# Nanobody mutations against a bacterial regulatory protein of the adaptive response

Target, the bacterial regulatory protein of the adaptive response (possibly a single domain): MMKKLTPSVAMSEHQALYAALSARDRKFDGRFFVGVSSTGIYCRPVCSARTPKSENCSFYPSAAAAELAGFRPA

Starting nanobody, numbered sequentially along the chain: QVQLQESGGGLVQAGGSLRLSCAASGSDTSLFSMGWYRQAPGKEREFVATIGFTGSTYYADSVKGRFTISRDNAKNTVYLQMNSLKPEDTAVYYCAVSAVTPRSRDREYAYWGQGTQVTVSS

Structure prediction before any mutation:
Amino acid sequence: MMKKLTPSVAMSEHQALYAALSARDRKFDGRFFVGVSSTGIYCRPVCSARTPKSENCSFYPSAAAAELAGFRPA
Amino acid sequence: QVQLQESGGGLVQAGGSLRLSCAASGSDTSLFSMGWYRQAPGKEREFVATIGFTGSTYYADSVKGRFTISRDNAKNTVYLQMNSLKPEDTAVYYCAVSAVTPRSRDREYAYWGQGTQVTVSS
Repeated sequence: MMKKLTPSVAMSEHQALYAALSARDRKFDGRFFVGVSSTGIYCRPVCSARTPKSENCSFYPSAAAAELAGFRPA
Repeated sequence: QVQLQESGGGLVQAGGSLRLSCAASGSDTSLFSMGWYRQAPGKEREFVATIGFTGSTYYADSVKGRFTISRDNAKNTVYLQMNSLKPEDTAVYYCAVSAVTPRSRDREYAYWGQGTQVTVSS
């Protein structure tokens, strides 16, 4: 069984990006995309949809990355 | 589309040094963790080093003290300085950018570069 990497770096990055999503912070528009596991949709940080639960959010550097991960555009 | 291009590999004698570069294009990777992984023939790909957007670094035990990861966000580039190289460091070195997921698990959806060969002769 392989040892897991420490999660602390990924956790702090996730918290920061989720806060930007929650605030609809325009300075992040075009800098990340959120994939929402409960719906299978990805969106921009300024998307008008209801803010998903943190546990359902993954963040990608591009729309293409989100699509490769299996998400479809909103 | 994110594209990752590694460079700086080559043949070097044991005890020598190399500096690997990974230039990212197609998107701004400064908000994401980037890292180096390596794969020797017949072995599984293994973690080498990672750097987060806060500048936090983490290293595999086998390279700690000998390798240093760094990044230059203005150039959208991550580096791996490899010192005190050993024949056991021989591998193809891959750069990767990882998605940020709610659980810090293996990143099946990371983008990978094409790799650069590092060969350390005894």

Every structure and binding outcome here came from prediction, and none was measured.

## 1. Leu31 to Tyr and Phe53 to Trp

This mutant ranked far worse than the starting design. In CDR1, Leu31 had nestled against target Leu17, Phe28 and Arg31, while Phe53 in CDR2 had lain against target Glu13 and Ala16. Either larger side chain may have crowded its site, but the mutant yielded no reliable binding pose to examine.

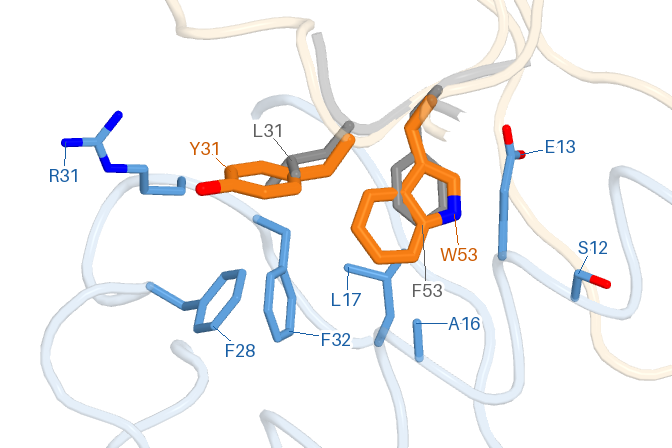
Leu31 to Tyr and Phe53 to Trp, with old side chains in gray, new ones in orange and target residues, including Glu13, Leu17 and Phe28, in blue. Here and below, any dashes link polar atoms that lie close in one sampled model; only those that persist from model to model count as bonds in the text.

## 2. Thr54 to Phe

The mutation left the ranking essentially unchanged and was not kept. Thr54 in CDR2 had made no consistent contact, whereas the phenyl ring reached target Ser12, Glu13 and Ala16. The added surface brought no evident benefit in this setting.

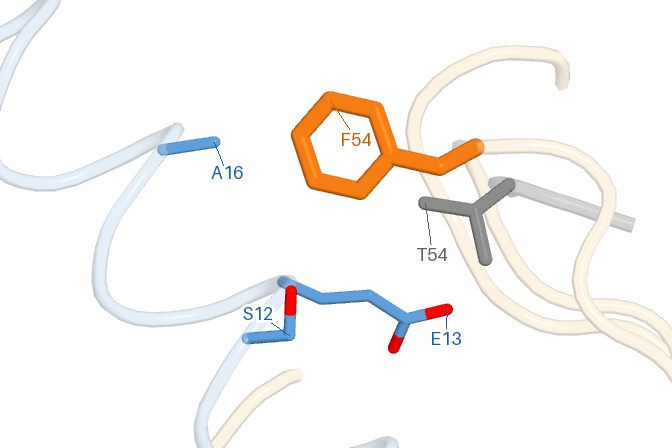
Thr54 to Phe beside target Ser12, Glu13 and Ala16.

## 3. Gly52 to Arg and Phe53 to Arg

The double mutant scored above the starting design and became the current lead. Arg53 kept the backbone hydrogen bond to target Glu13 but gave up target Ala16, and Arg52, like the glycine, only grazed Glu13. Binder Glu108 gained a hydrogen bond to target Tyr60. Positive charge in CDR2 may have suited the acidic Glu13, although no salt bridge appeared and neither mutation could be credited alone.

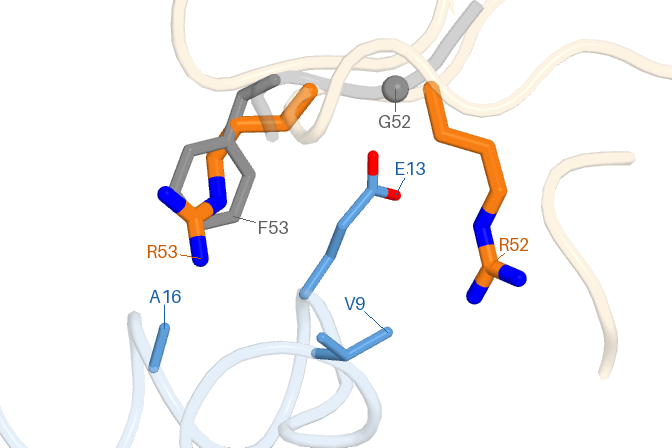
Gly52 to Arg and Phe53 to Arg near target Val9, Glu13 and Ala16.

## 4. Phe32 to Tyr and Val100 to Leu

These mutations gave a much poorer predicted binder than the current lead. Binder Phe32 in CDR1 had sat among target Phe32, Phe59, Tyr60 and Pro61. Val100 in CDR3 had fitted against target Glu13, His14, Leu17 and Phe59, with a main-chain hydrogen bond to Phe59. No dependable pose emerged; an added hydroxyl or a longer side chain may have disturbed these largely hydrophobic sites.

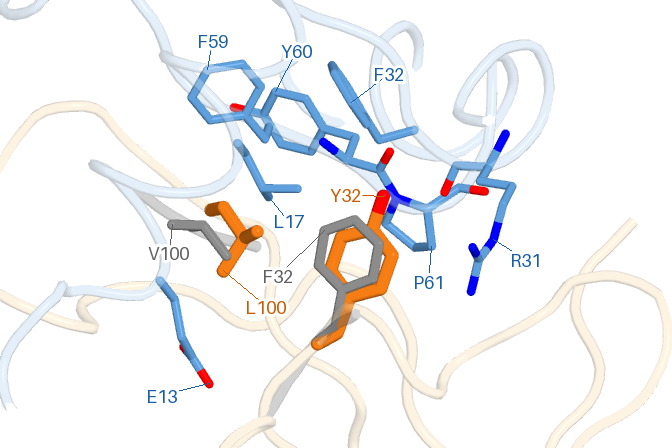
Phe32 to Tyr and Val100 to Leu, overlaid on the earlier pose near target Leu17, Phe32 and Phe59.

## 5. Ser30 to Gln and Phe32 to Met

The mutant fell far below the current lead. Ser30 in CDR1 had hydrogen-bonded to target Arg31, and binder Phe32 had presented a flat ring to the target's aromatic cluster. Longer, more flexible side chains may have matched neither role, but the complex could not be modelled with confidence.

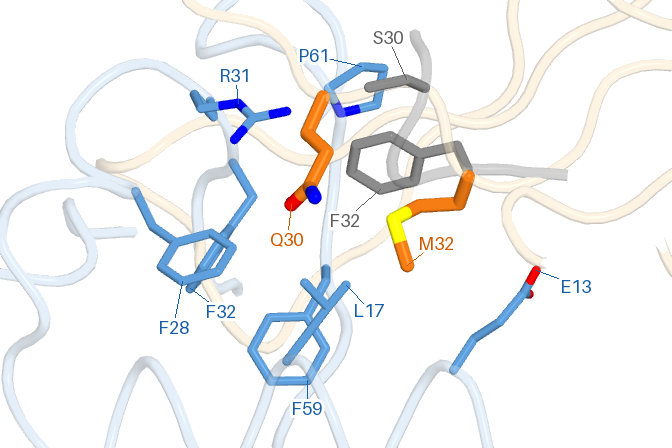
Ser30 to Gln and Phe32 to Met, overlaid on the earlier pose near target Arg31, Phe32 and Phe59.

## 6. Arg52 to Asn

This mutant ranked level with the current lead, so Arg52 stayed. Both residues made only marginal contact with target Glu13, and the tie suggested that charge at binder position 52 mattered little at this stage.

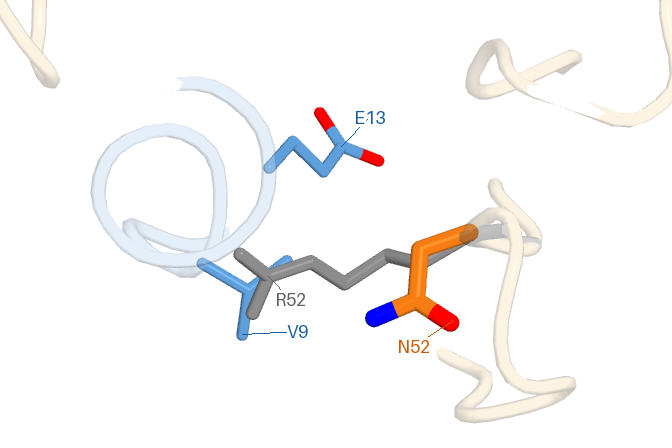
Arg52 to Asn near target Val9 and Glu13, with the old binder overlaid on the new pose.

## 7. Ser27 to Leu and Ser33 to Pro

The pair ranked better, and the mutant became the current lead. Leu27 settled against target Pro61, which the serine had only brushed. Pro33 exchanged a hydrogen bond to target Glu13 for packing against it. Nonpolar cover for Pro61, a stiffer CDR1, or both could have explained the gain.

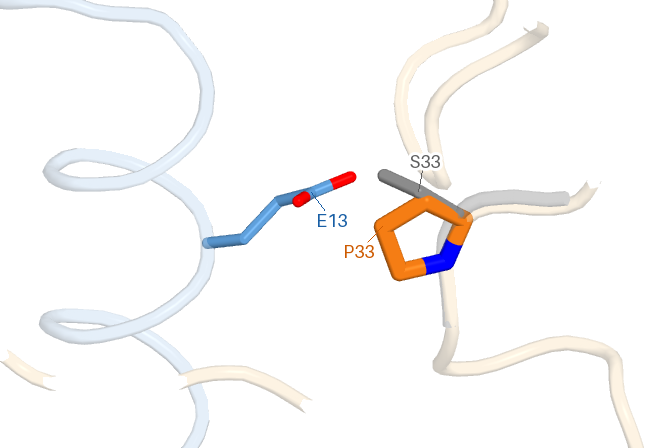
Ser33 to Pro beside target Glu13.

## 8. Ser104 to Pro

This mutant was a better predicted binder and took over as the current lead. Neither residue at this CDR3 position held a stable contact with the target, so contacts did not explain the result. Proline restricts backbone rotation and may have favored the loop's bound shape.

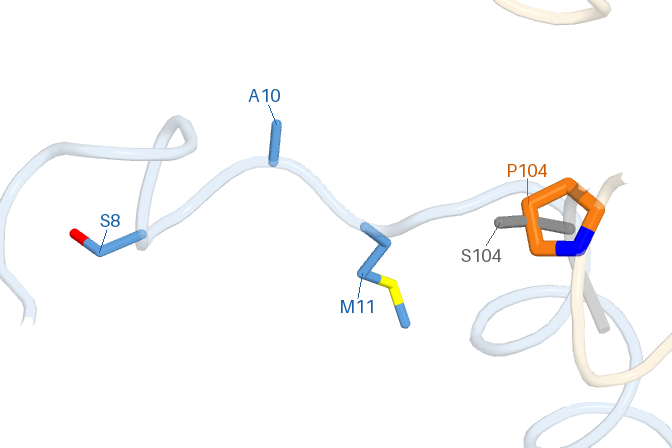
Ser104 to Pro, shown with target Ser8, Ala10 and Met11.

## 9. Arg53 to His and Pro102 to Val

The mutant scored below the current lead. His53 remained against target Glu13 but lacked the backbone hydrogen bond. In CDR3, Val102 kept the proline's contacts with target His14 and Glu55 but lost Cys57. Binder Tyr111 also lost its hydrogen bond to the backbone of target Ala65. Together these losses apparently outweighed a new salt bridge from binder Arg52 to Glu13.

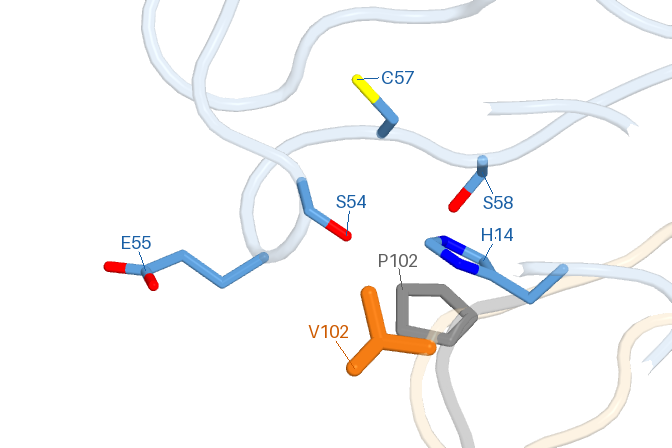
Pro102 to Val near target His14, Glu55 and Cys57.

## 10. Asp28 to Trp and Pro33 to Phe

This combination ranked far worse than the current lead. Asp28 in CDR1 had formed a salt bridge with target Arg31, and Pro33 had rested against target Glu13. No credible pose was found, leaving the lost charge and the added aromatic bulk both as possible causes.

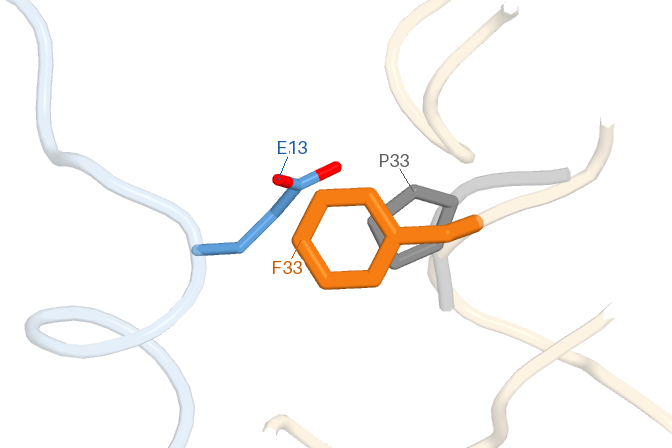
Pro33 to Phe, overlaid on the earlier pose beside target Glu13.

## 11. Phe32 to Val

The single mutation produced a far poorer predicted binder. The pose became uncertain, probably because valine could not span target Phe32, Phe59, Tyr60 and Pro61 as the ring had. Together with the Tyr and Met mutants, this pointed to a preference for phenylalanine, although only valine was tested alone.

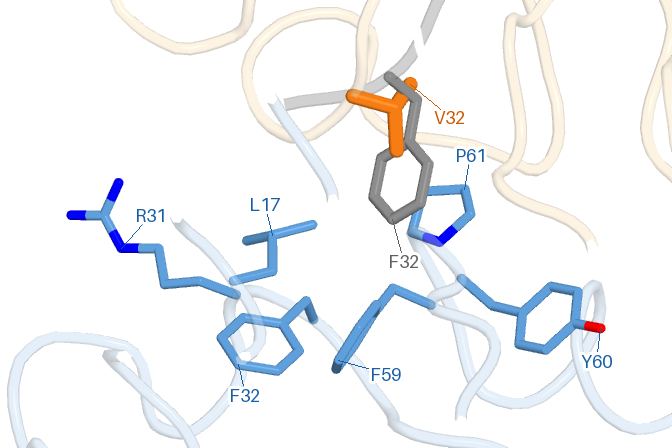
Phe32 to Val among target Phe32, Phe59, Tyr60 and Pro61.

## 12. Val97 to Thr

Despite the similar side-chain shape, this mutant scored far below the current lead. Val97 in CDR3 had only skimmed target Pro61, and Thr97 made no lasting contact. The pose shifted, separating binder Leu31, Val100 and Ala110 from target Leu17, Phe59 and Pro61, respectively. The nonpolar valine may therefore have supported the loops that did the binding.

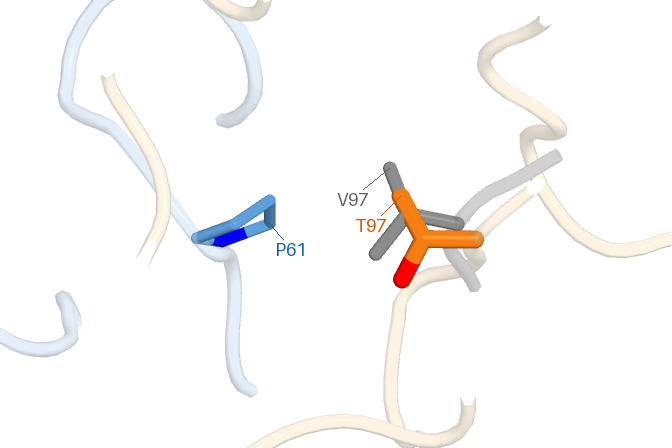
Val97 to Thr near target Pro61.

## 13. Val100 to His

The mutant ranked much worse than the current lead. His100 retained the valine's target neighbors and the main-chain bond to Phe59. Binder Pro33 lost contact with target Glu13, while binder Arg107 reached target Leu5. These changes hardly explained so large a drop, but the site may have been too tight for histidine, as perhaps for leucine earlier.

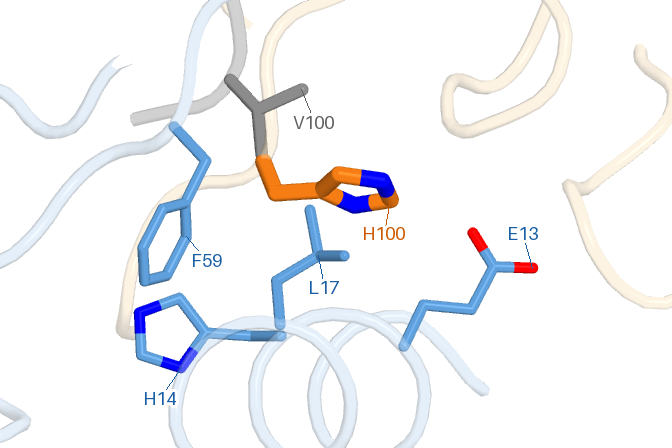
Val100 to His among target Glu13, His14, Leu17 and Phe59.

## 14. Pro33 to Ser and Arg53 to Leu

These mutations yielded a poorer predicted binder. Ser33 restored its hydrogen bond to target Glu13, but Leu53, like His53, touched that residue without the backbone hydrogen bond. Binder Ser30 lost its bond to target Arg31, and binder Leu31 left target Leu17. CDR1 thus seemed less well seated, though either mutation could have been responsible.

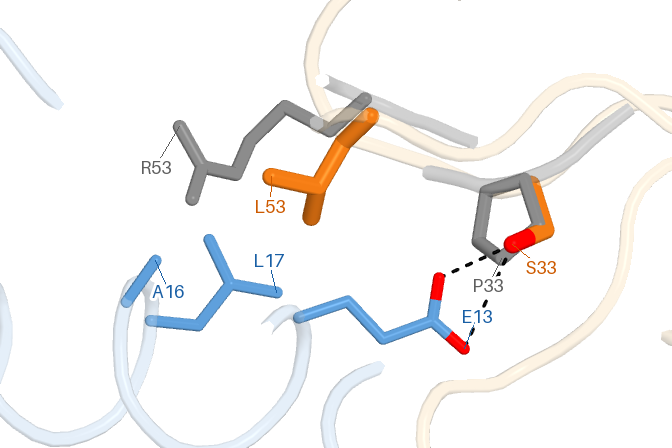
Pro33 to Ser and Arg53 to Leu near target Glu13, Ala16 and Leu17, with the old binder overlaid on the new pose.

## 15. Ser30 to Phe

This mutant ranked far below the current lead. The ring could not replace the serine's hydrogen bond and scarcely met target Arg31, while binder Val100 lost its packing against target Phe59. A small polar residue appeared to suit this position better.

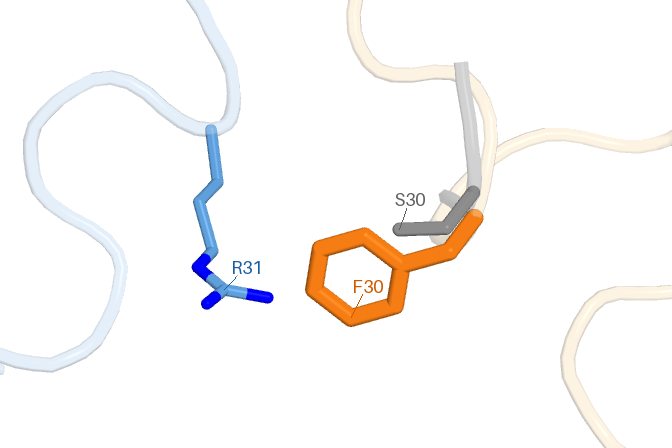
Ser30 to Phe beside target Arg31.

## 16. Ser30 to Lys and Tyr111 to Trp

Predicted binding was much poorer than for the current lead. Lys30 replaced a hydrogen bond with a probably repulsive positive charge beside target Arg31. In CDR3, Trp111 lay against target Ala64, Ala65 and Leu68 but lacked the tyrosine's hydrogen bonds to Ser62 and the Ala65 backbone. New contacts from binder Arg53 to the target Met11 backbone and from binder Val97 to target Pro61 evidently did not compensate.

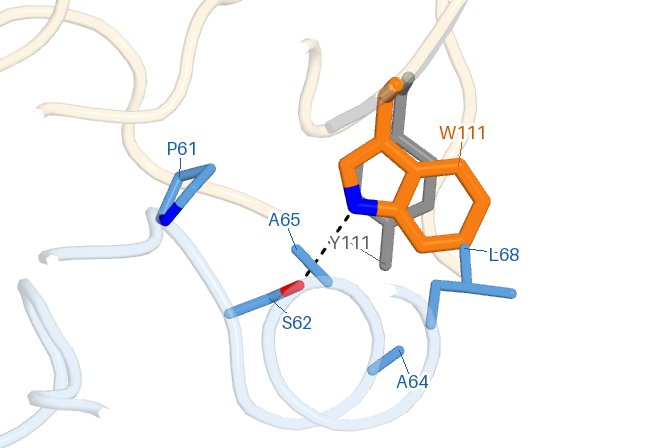
Tyr111 to Trp near target Ser62, Ala64, Ala65 and Leu68.

## 17. Thr54 to Phe

In the updated background, this mutation scored above the current lead and was carried forward. Unlike the threonine, Phe54 lay against target Glu13 and Ala16. Binder Arg52 gained a salt bridge to Glu13, while binder Tyr111 lost its bond to the target Ala65 backbone. The same mutation had been neutral in mutant 2, so its value probably depended on intervening changes, perhaps the neighboring arginines.

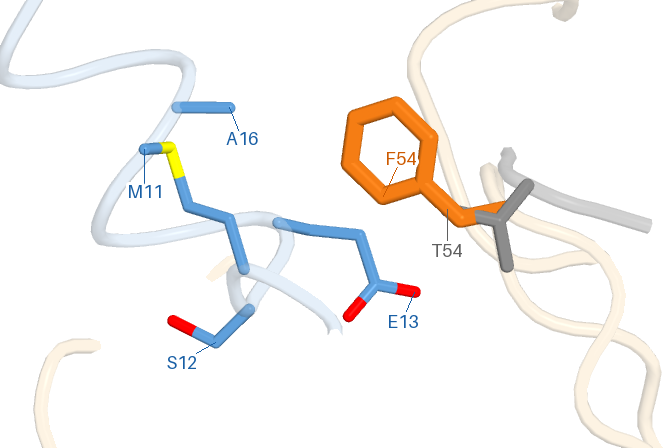
Thr54 to Phe near target Met11, Ser12, Glu13 and Ala16.

## 18. Asp28 to Ser and Pro102 to Ile

The double mutant ranked worse than the current lead. Ser28 gave up the salt bridge and kept only slight contact with target Arg31. Pro102 had touched target His14, Glu55, Cys57 and Ser58, whereas Ile102 reached only His14. Binder Glu108 also lost its hydrogen bond to target Tyr60. Both mutations removed contacts, and their effects could not be separated.

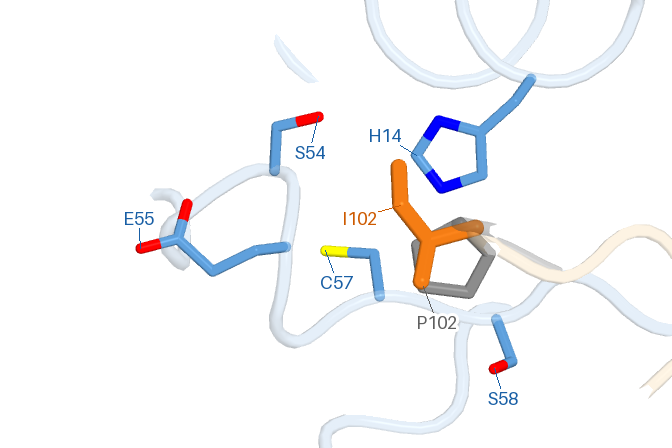
Pro102 to Ile near target His14, Glu55, Cys57 and Ser58.

## 19. Leu27 to Ile and Arg103 to Pro

This mutant scored about the same as the current lead and was not adopted. Ile27 covered target Pro61 as leucine had. In CDR3, position 103 traded a glancing contact with target Glu55 for one with His14, consistent with a peripheral role.

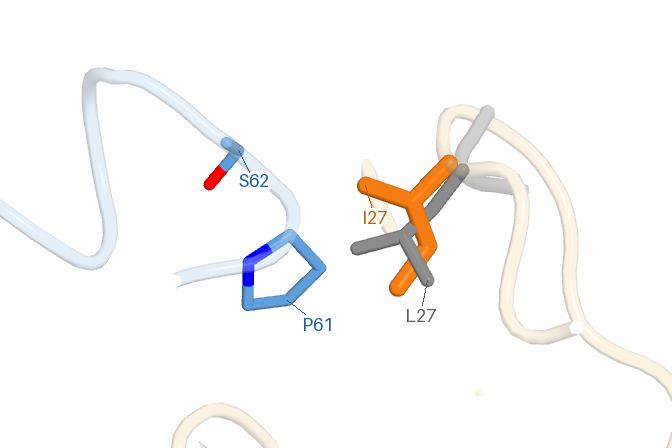
Leu27 to Ile near target Pro61 and Ser62.

## Final design and target preferences

Mutant 17 was the best design overall. It ranked far better than the start and had a confidently predicted interface. It carried Ser27 to Leu, Ser33 to Pro, Gly52 to Arg, Phe53 to Arg, Thr54 to Phe and Ser104 to Pro.

Final sequence: QVQLQESGGGLVQAGGSLRLSCAASGLDTSLFPMGWYRQAPGKEREFVATIRRFGSTYYADSVKGRFTISRDNAKNTVYLQMNSLKPEDTAVYYCAVSAVTPRPRDREYAYWGQGTQVTVSS

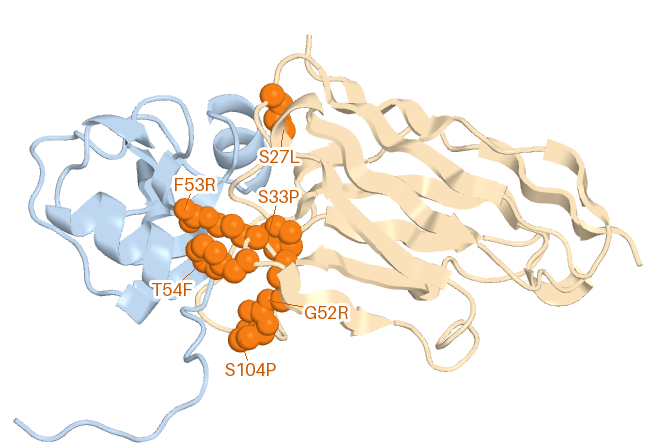
The final complex, with the target in pale blue, the binder in pale orange and side chains that differ from the start as orange spheres.

The predictions favored a closely fitted hydrophobic center: binder Phe32 in the target's aromatic cluster, a compact Val100 between the target's Glu13–Leu17 helix and Phe59 strand, and a nonpolar Val97 in support. Binder Leu31 and Pro102 extended this surface, and either Leu or Ile at position 27 covered target Pro61.

Around that center, the preferred designs met target Arg31 with an acidic Asp28 and a small, hydrogen-bonding Ser30. They surrounded target Glu13 with Pro33, Arg52, Arg53 and Phe54, and used Glu108 and Tyr111 to hydrogen-bond with target Tyr60 and Ser62. Proline at position 104 helped without steady contact. Several of these preferences rested only on paired mutations.

The predictions argued against replacing binder Phe32, enlarging Val100, making position 97 polar, or placing bulk or positive charge at position 30 beside target Arg31.